User: Which surface of the target does this nanobody cover? The target is an ArnR1-like winged helix-turn-helix protein from a Candidatus Bathyarchaeota archaeon.

Target sequence: MTRRTRAEVILNILTLASNGVTKTRLMYHCNMNYMHFNRYLKELLEAELIQELKTNSAEGIIRKYKTTEKGMQLVEILRKAKEYINI

Starting nanobody: QVQLQESGGGLVQAGGSLRLSCAKSGRDKYVFYRGWFRQAPGKEREFVAAILWALGKTNYADSVKGRFTILRDKGMNTAYLQMNSLEPEDTAVYYCAAKTSFDSDTDDYDFWGQGTQVTVSS

A model of the two together, with the target as the first chain:
Amino acid sequence: MTRRTRAEVILNILTLASNGVTKTRLMYHCNMNYMHFNRYLKELLEAELIQELKTNSAEGIIRKYKTTEKGMQLVEILRKAKEYINI
Amino acid sequence: QVQLQESGGGLVQAGGSLRLSCAKSGRDKYVFYRGWFRQAPGKEREFVAAILWALGKTNYADSVKGRFTILRDKGMNTAYLQMNSLEPEDTAVYYCAAKTSFDSDTDDYDFWGQGTQVTVSS
Repeated sequence: MTRRTRAEVILNILTLASNGVTKTRLMYHCNMNYMHFNRYLKELLEAELIQELKTNSAEGIIRKYKTTEKGMQLVEILRKAKEYINI
Repeated sequence: QVQLQESGGGLVQAGGSLRLSCAKSGRDKYVFYRGWFRQAPGKEREFVAAILWALGKTNYADSVKGRFTILRDKGMNTAYLQMNSLEPEDTAVYYCAAKTSFDSDTDDYDFWGQGTQVTVSS
């Protein structure tokens, strides 16, 4: 089965965004459709586990998403939990 | 590329204290563990201490427990090794190291500093 748990999806998103990444690149590496990805991203932003970084450029605003310190703590908690149970 | 830069080594008398610093730069991958290792002449490199970076959980070799403390300053992206009650047997080149895999093994550290000499005289 290729279905992923909510915890696994959150762990992947937060890990991939640890150094900052564009939305398009994050979606691609998470292998999710647009609607499901945006739902997770909204929840992670509201929980302050990920943050949006905006940079102005000649071609408009470049948006990157970077996992916060709180988010990296959750990453480590989730990876620790995986040592004991399948999440 | 992750780069590690050590400082703070030197000569100290037995019973004394010393603090080593290790600044990290570069941003290729997230580093889960920052650690300290040491190598005395004619011996294999051995684990000293490590810290899980975001949560701050520490691990120590038995030979240094109660005397050494690994500390972190997340804002400065710097790990420290506070060494108290130093003994001549602590004389070694001390290396800081960084691990990008998430496991507690003291093997498989990916990035290493150049080393700093600590000499404890009797």

Reply: Mainly a helical face running from target M72 to K80, plus the loop at S18 and N19. All structures and binding effects here come from computation, not measurement. Numbering runs sequentially along each chain, without an antibody scheme. Every change is in the binder, and each variant is compared with the reference, the best design so far.

User: In CDR1, R27's backbone hydrogen-bonds to target N19, which D28 grazes. L55 in CDR2 lies against target Q73, E76 and I77. What happens with R27F, D28Y and L55Y?

Reply: Predicted binding weakens, and no reliable pose emerges. The aromatic rings may be too bulky, though none can be blamed individually.

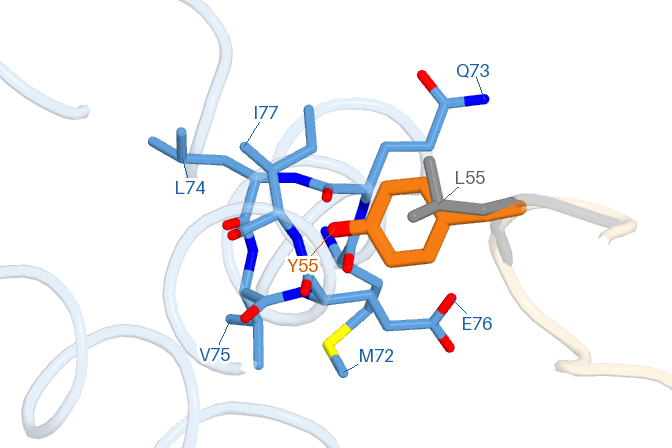
L55Y beside target Q73, E76 and I77, with old side chains gray, new ones orange and target residues blue. Only one of the repeated predictions is pictured each time, with dashes for its possible hydrogen bonds; the text counts only contacts that most of the models share.

User: R27 also sits near the like-charged target K66. Gain, loss or no change from R27K with D28E?

Reply: A predicted loss, with no dependable pose. Both charges are conserved, so shape may matter, but the contacts don't explain it.

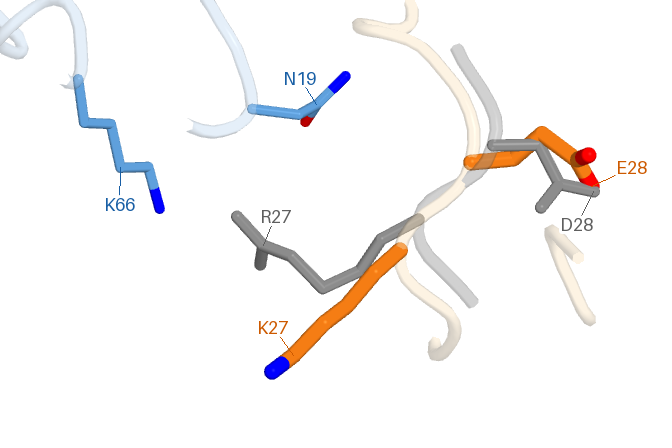
R27K and D28E near target N19 and K66.

User: L52 in CDR2 rests on target E76. In CDR3, F102 covers target E76, R79 and K80, while S104 makes no lasting contact. Is binding preserved, improved or reduced by L52N, F102P and S104D?

Reply: Reduced, in the prediction, and the placement is uncertain. Proline may distort CDR3, or aspartate may be repelled by target E83.

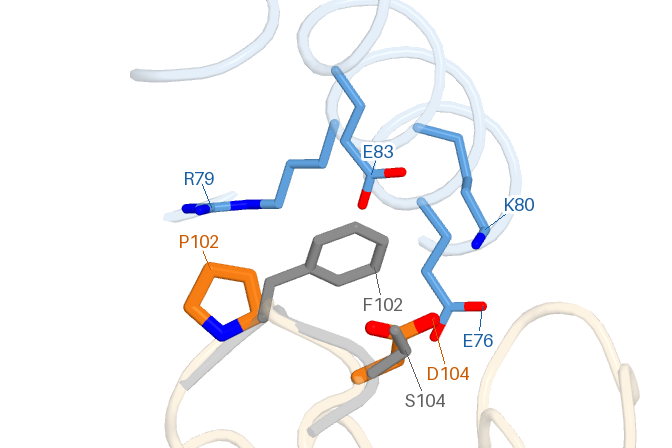
F102P and S104D beside target E76, R79, K80 and E83.

User: K57 in CDR2 brushes target K80, and D108 in CDR3 has no steady partner. Are K57Y and D108N enhancing, neutral or detrimental?

Reply: Enhancing, as modelled, so this becomes the reference. Y57 settles against target K80, while N108 stays out of contact. Replacing a like charge with a ring that can lie along lysine's hydrocarbon stem plausibly helps, though the changes aren't separated.

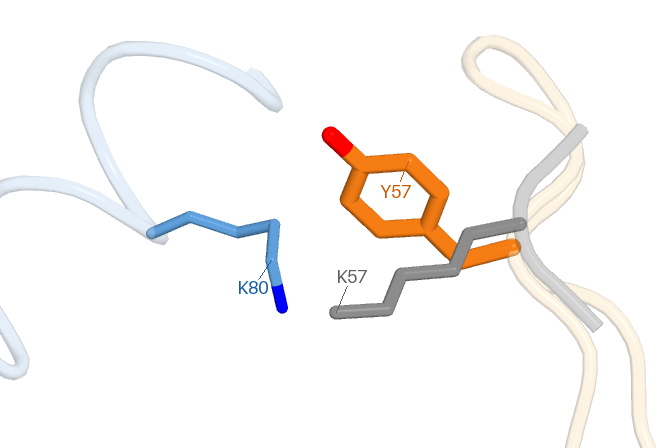
K57Y beside target K80.

User: Do R27W, L52F and Y57V, at positions touching target N19, E76 and K80 respectively, compromise binding?

Reply: Yes, severely, the prediction says, leaving no credible pose. The new rings may crowd the interface, and valine may not reach target K80.

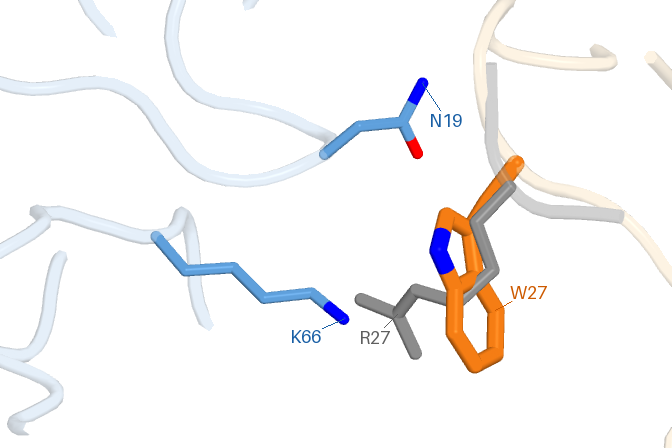
R27W near target N19 and K66.

User: What if we go with L52G, F102S and S104L? L52 and F102 both lean on target E76, and S104 is unengaged.

Reply: Predicted binding improves greatly, and all three carry forward. The pose shifts: S102 hydrogen-bonds to target T15 and R79, and L104 lies against target R79 and E83. G52 only skims target E76, but G56's backbone now bonds to it, and binder F32 moves from E76 toward target T15 and S18. Shedding bulk probably lets the loops reseat, with the credit shared.

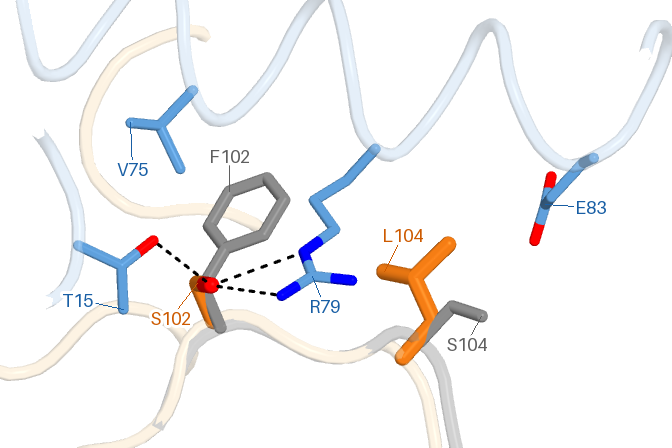
F102S and S104L among target T15, V75, R79 and E83.

User: V31 and R34 in CDR1 and S101 in CDR3 all lack steady target contacts. Gain, loss or no change from V31A, R34Y and S101D?

Reply: A computed loss. The new residues stay unengaged, but S102 loses hydrogen bonds to target T15 and R79, and F32 leaves target M72. New contacts, including a salt bridge from binder D105 to target K82, apparently don't compensate.

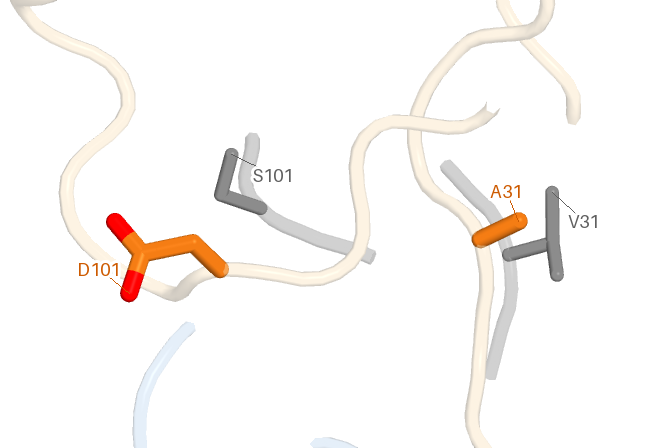
S101D and V31A, with no target residue close enough to draw.

User: K29 in CDR1 just reaches target N19. Is binding preserved, improved or reduced by K29V with R34Y, at that noncontacting position?

Reply: Roughly preserved, by prediction, so the reference stays. V29 is equally peripheral and Y34 finds no partner, which probably explains it.

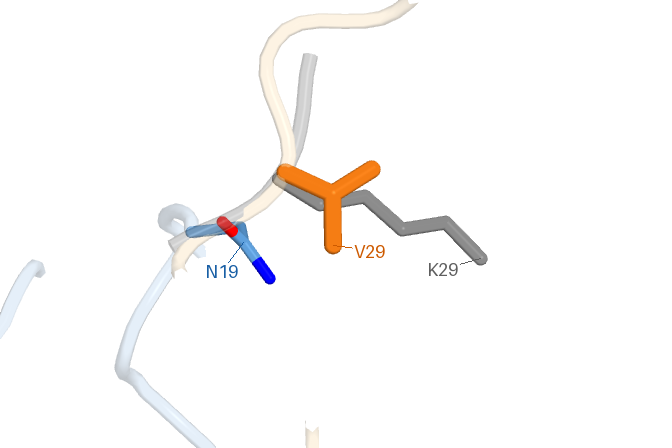
K29V near target N19.

User: How would you classify K29V and R34Y together with S101D, where serine has no steady contact?

Reply: As enhancing predicted affinity, and this is the new reference. D101 lightly touches target T15. The pair alone is neutral, so S101D appears to make the difference, perhaps by shaping CDR3. Context matters, since it also appears in the weaker V31A variant.

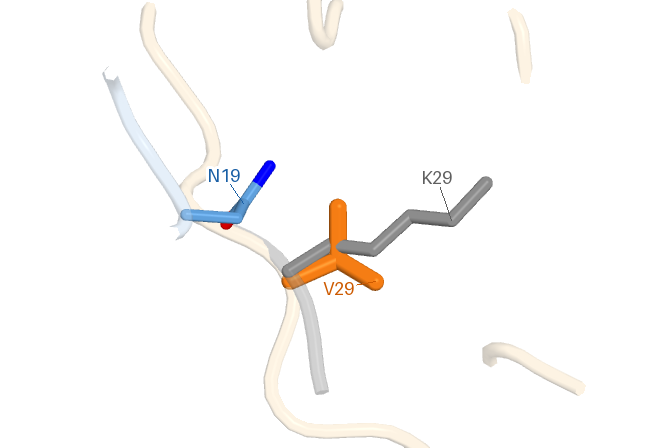
K29V beside target N19.

User: Y30 in CDR1 lies on target S18 and M72, L55 on target Q73, E76 and I77, and Y57 on target E76 and K80. Do Y30L, L55K and Y57R compromise binding?

Reply: Yes, the predicted drop is large, with no trustworthy pose. Likely costs are the lost rings and added positive charge near target K80.

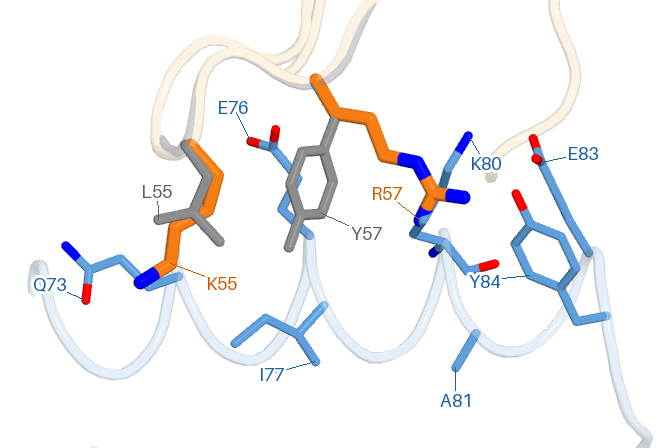
L55K and Y57R near target Q73, E76, I77 and K80.

User: Neither V31 nor CDR3's D107 holds on to the target. What happens with V31A and D107E?

Reply: Predicted binding is about the same, and neither is kept. Both positions remain out of contact, presumably why mild changes are tolerated.

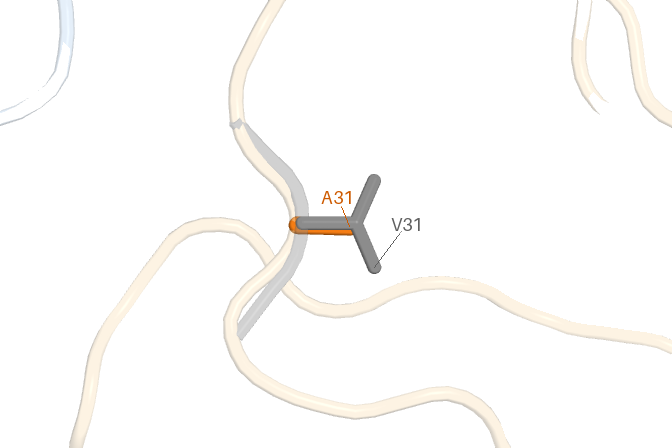
V31A, with no target residue near enough to show.

User: D28 grazes target N19, and S102 hydrogen-bonds to target T15 and R79. Gain, loss or no change from D28N with S102V?

Reply: A modelled loss. N28 stays marginal, while V102 rests on target T15 and L16 without those hydrogen bonds, and L104 leaves target E83. Binder Y33 picks up target R79, but serine's hydroxyl is probably missed.

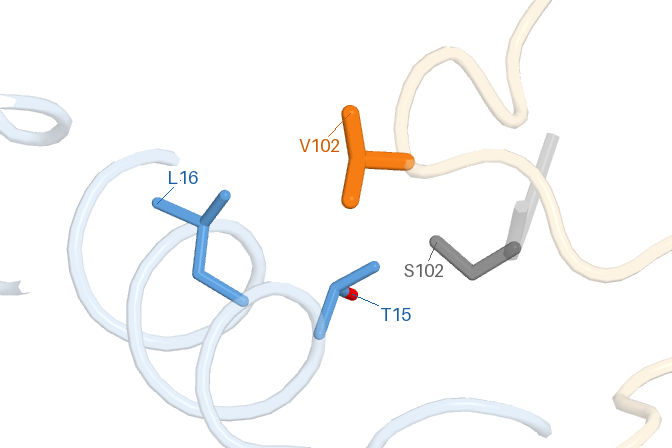
S102V beside target T15 and L16.

User: L55 and Y57 flank target E76, and D103 in CDR3 forms a salt bridge with target R79. Is binding preserved, improved or reduced by L55W, Y57L and D103R?

Reply: It is predicted to be reduced. W55 and L57 keep the same partners, but R103 puts a positive charge beside target R79. Turning attraction into repulsion is the likeliest cause.

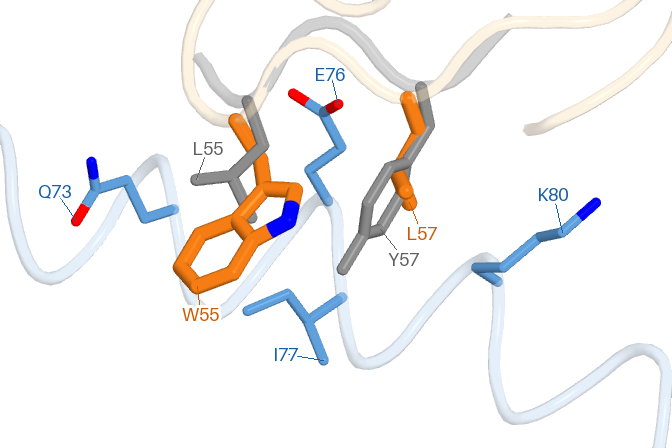
L55W and Y57L against target Q73, E76, I77 and K80.

User: How would you classify Y30A, L55I and S102G? The old residues engage target S18 and M72, the patch around E76, and T15 and R79, respectively.

Reply: Detrimental, as computed. I55 keeps leucine's partners, but A30 no longer reaches target M72, and G102 loses the hydrogen bonds. Those two truncations probably account for it.

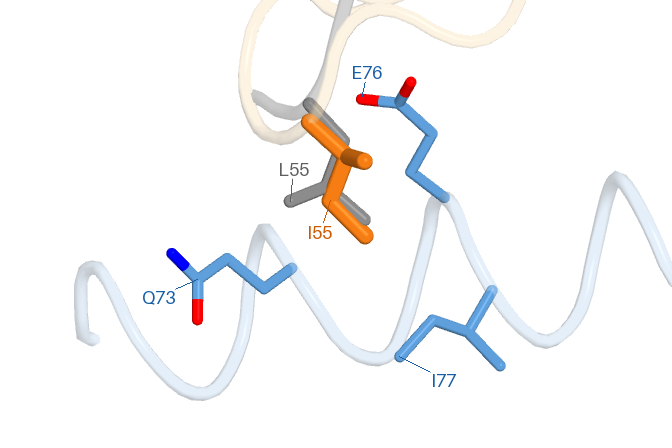
L55I against target Q73, E76 and I77.

User: W53 in CDR2 skims target E76, Y57 lies on it and K80, and S102 bonds to target T15 and R79. Do W53T, Y57E and S102G compromise binding?

Reply: Yes, predicted binding falls sharply and the pose is unresolved. Glutamate may be repelled by target E76, compounding the loss of two rings and serine's hydroxyl.

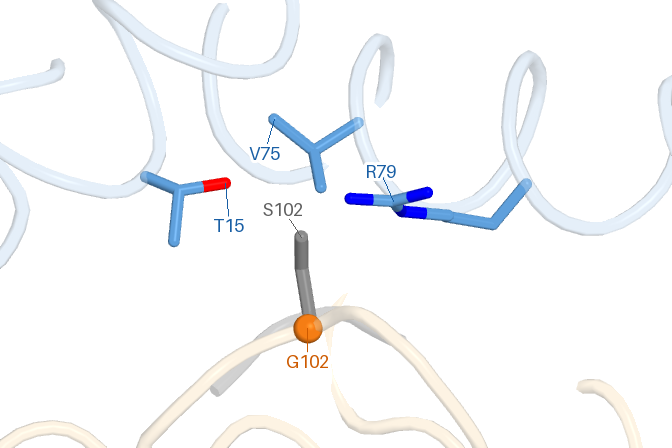
S102G near target T15, V75 and R79.

User: F32 in CDR1 nestles among target T15, S18, M72 and V75. Y33 brushes target R79, and L104 lies along R79 and E83. What happens with F32Y, Y33F and L104Q?

Reply: Binding is expected to weaken greatly, with no convincing pose. F32's niche may have no room for a hydroxyl, and glutamine may pack less well than leucine.

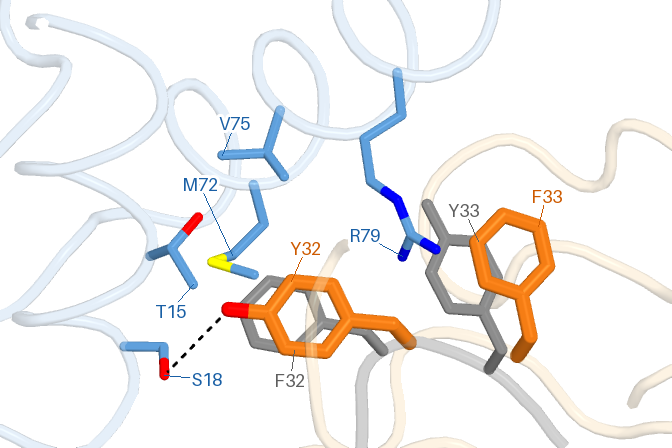
F32Y and Y33F near target T15, S18, M72, V75 and R79.

User: Gain, loss or no change from F32A and L104S, at that same niche and the target R79 and E83 patch?

Reply: A large predicted loss. A32 loses steady contact, S104 scarcely reaches target R79, and S102's side-chain bond to R79 goes too. Hydrophobic bulk at one or both positions seems to steady the interface.

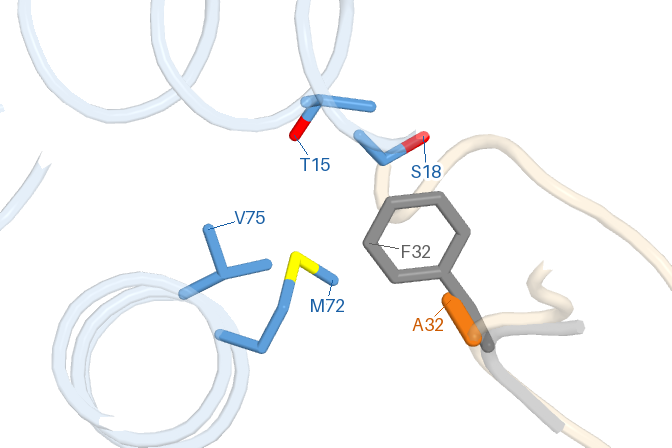
F32A beside target T15, S18, M72 and V75.

User: Y30 covers target S18 and M72, while S102 and D103 both hold target R79. Is binding preserved, improved or reduced by Y30K, S102E and D103S?

Reply: Heavily reduced in the prediction, without a reliable pose. The ring and the salt-bridging aspartate are gone, and glutamate may be too long for serine's place.

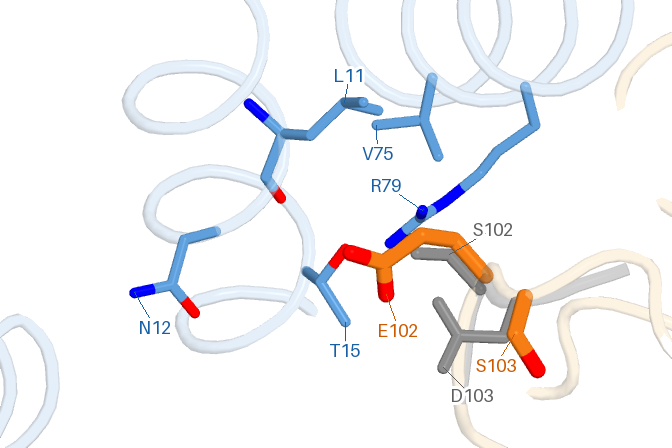
S102E and D103S near target T15, V75 and R79.

User: Which design comes out best, and what does this target want?

Reply: The best carries K29V, R34Y, L52G, K57Y, S101D, F102S, S104L and D108N. It has a confidently modelled interface and is predicted to bind far better than the start.

Final sequence: QVQLQESGGGLVQAGGSLRLSCAKSGRDVYVFYYGWFRQAPGKEREFVAAIGWALGYTNYADSVKGRFTILRDKGMNTAYLQMNSLEPEDTAVYYCAAKTDSDLDTDNYDFWGQGTQVTVSS

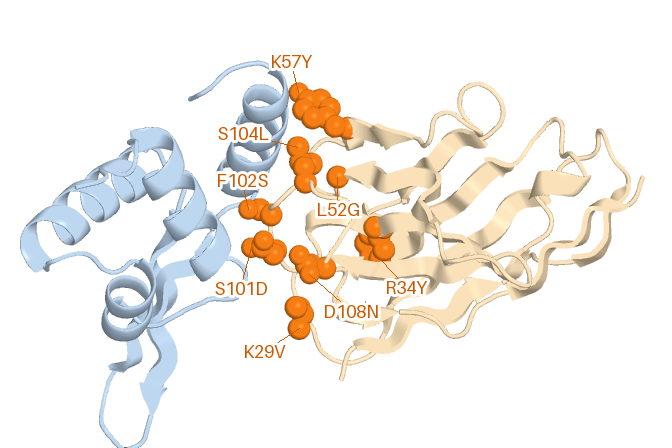
The final complex, target pale blue and binder pale orange, with changed side chains as orange spheres.

The predictions favor aromatic rings in CDR1, with F32 among target T15, S18, M72 and V75, and Y30 over S18 and M72. In CDR2 they favor a small residue at 52, the backbone of 54 to 57 bonding to target E76, a hydrophobic L55 by target I77, and Y57 along target K80. Framework K74 adds a salt bridge to target E69.

Around target R79, they favor a small hydroxyl at binder 102, an acid at 103 and a hydrophobic side chain at 104. Most of these preferences are inferred from grouped changes. They argue against positive charges facing target R79 or K80, shrinking or adding polarity to F32 and L104, and removing S102's hydroxyl.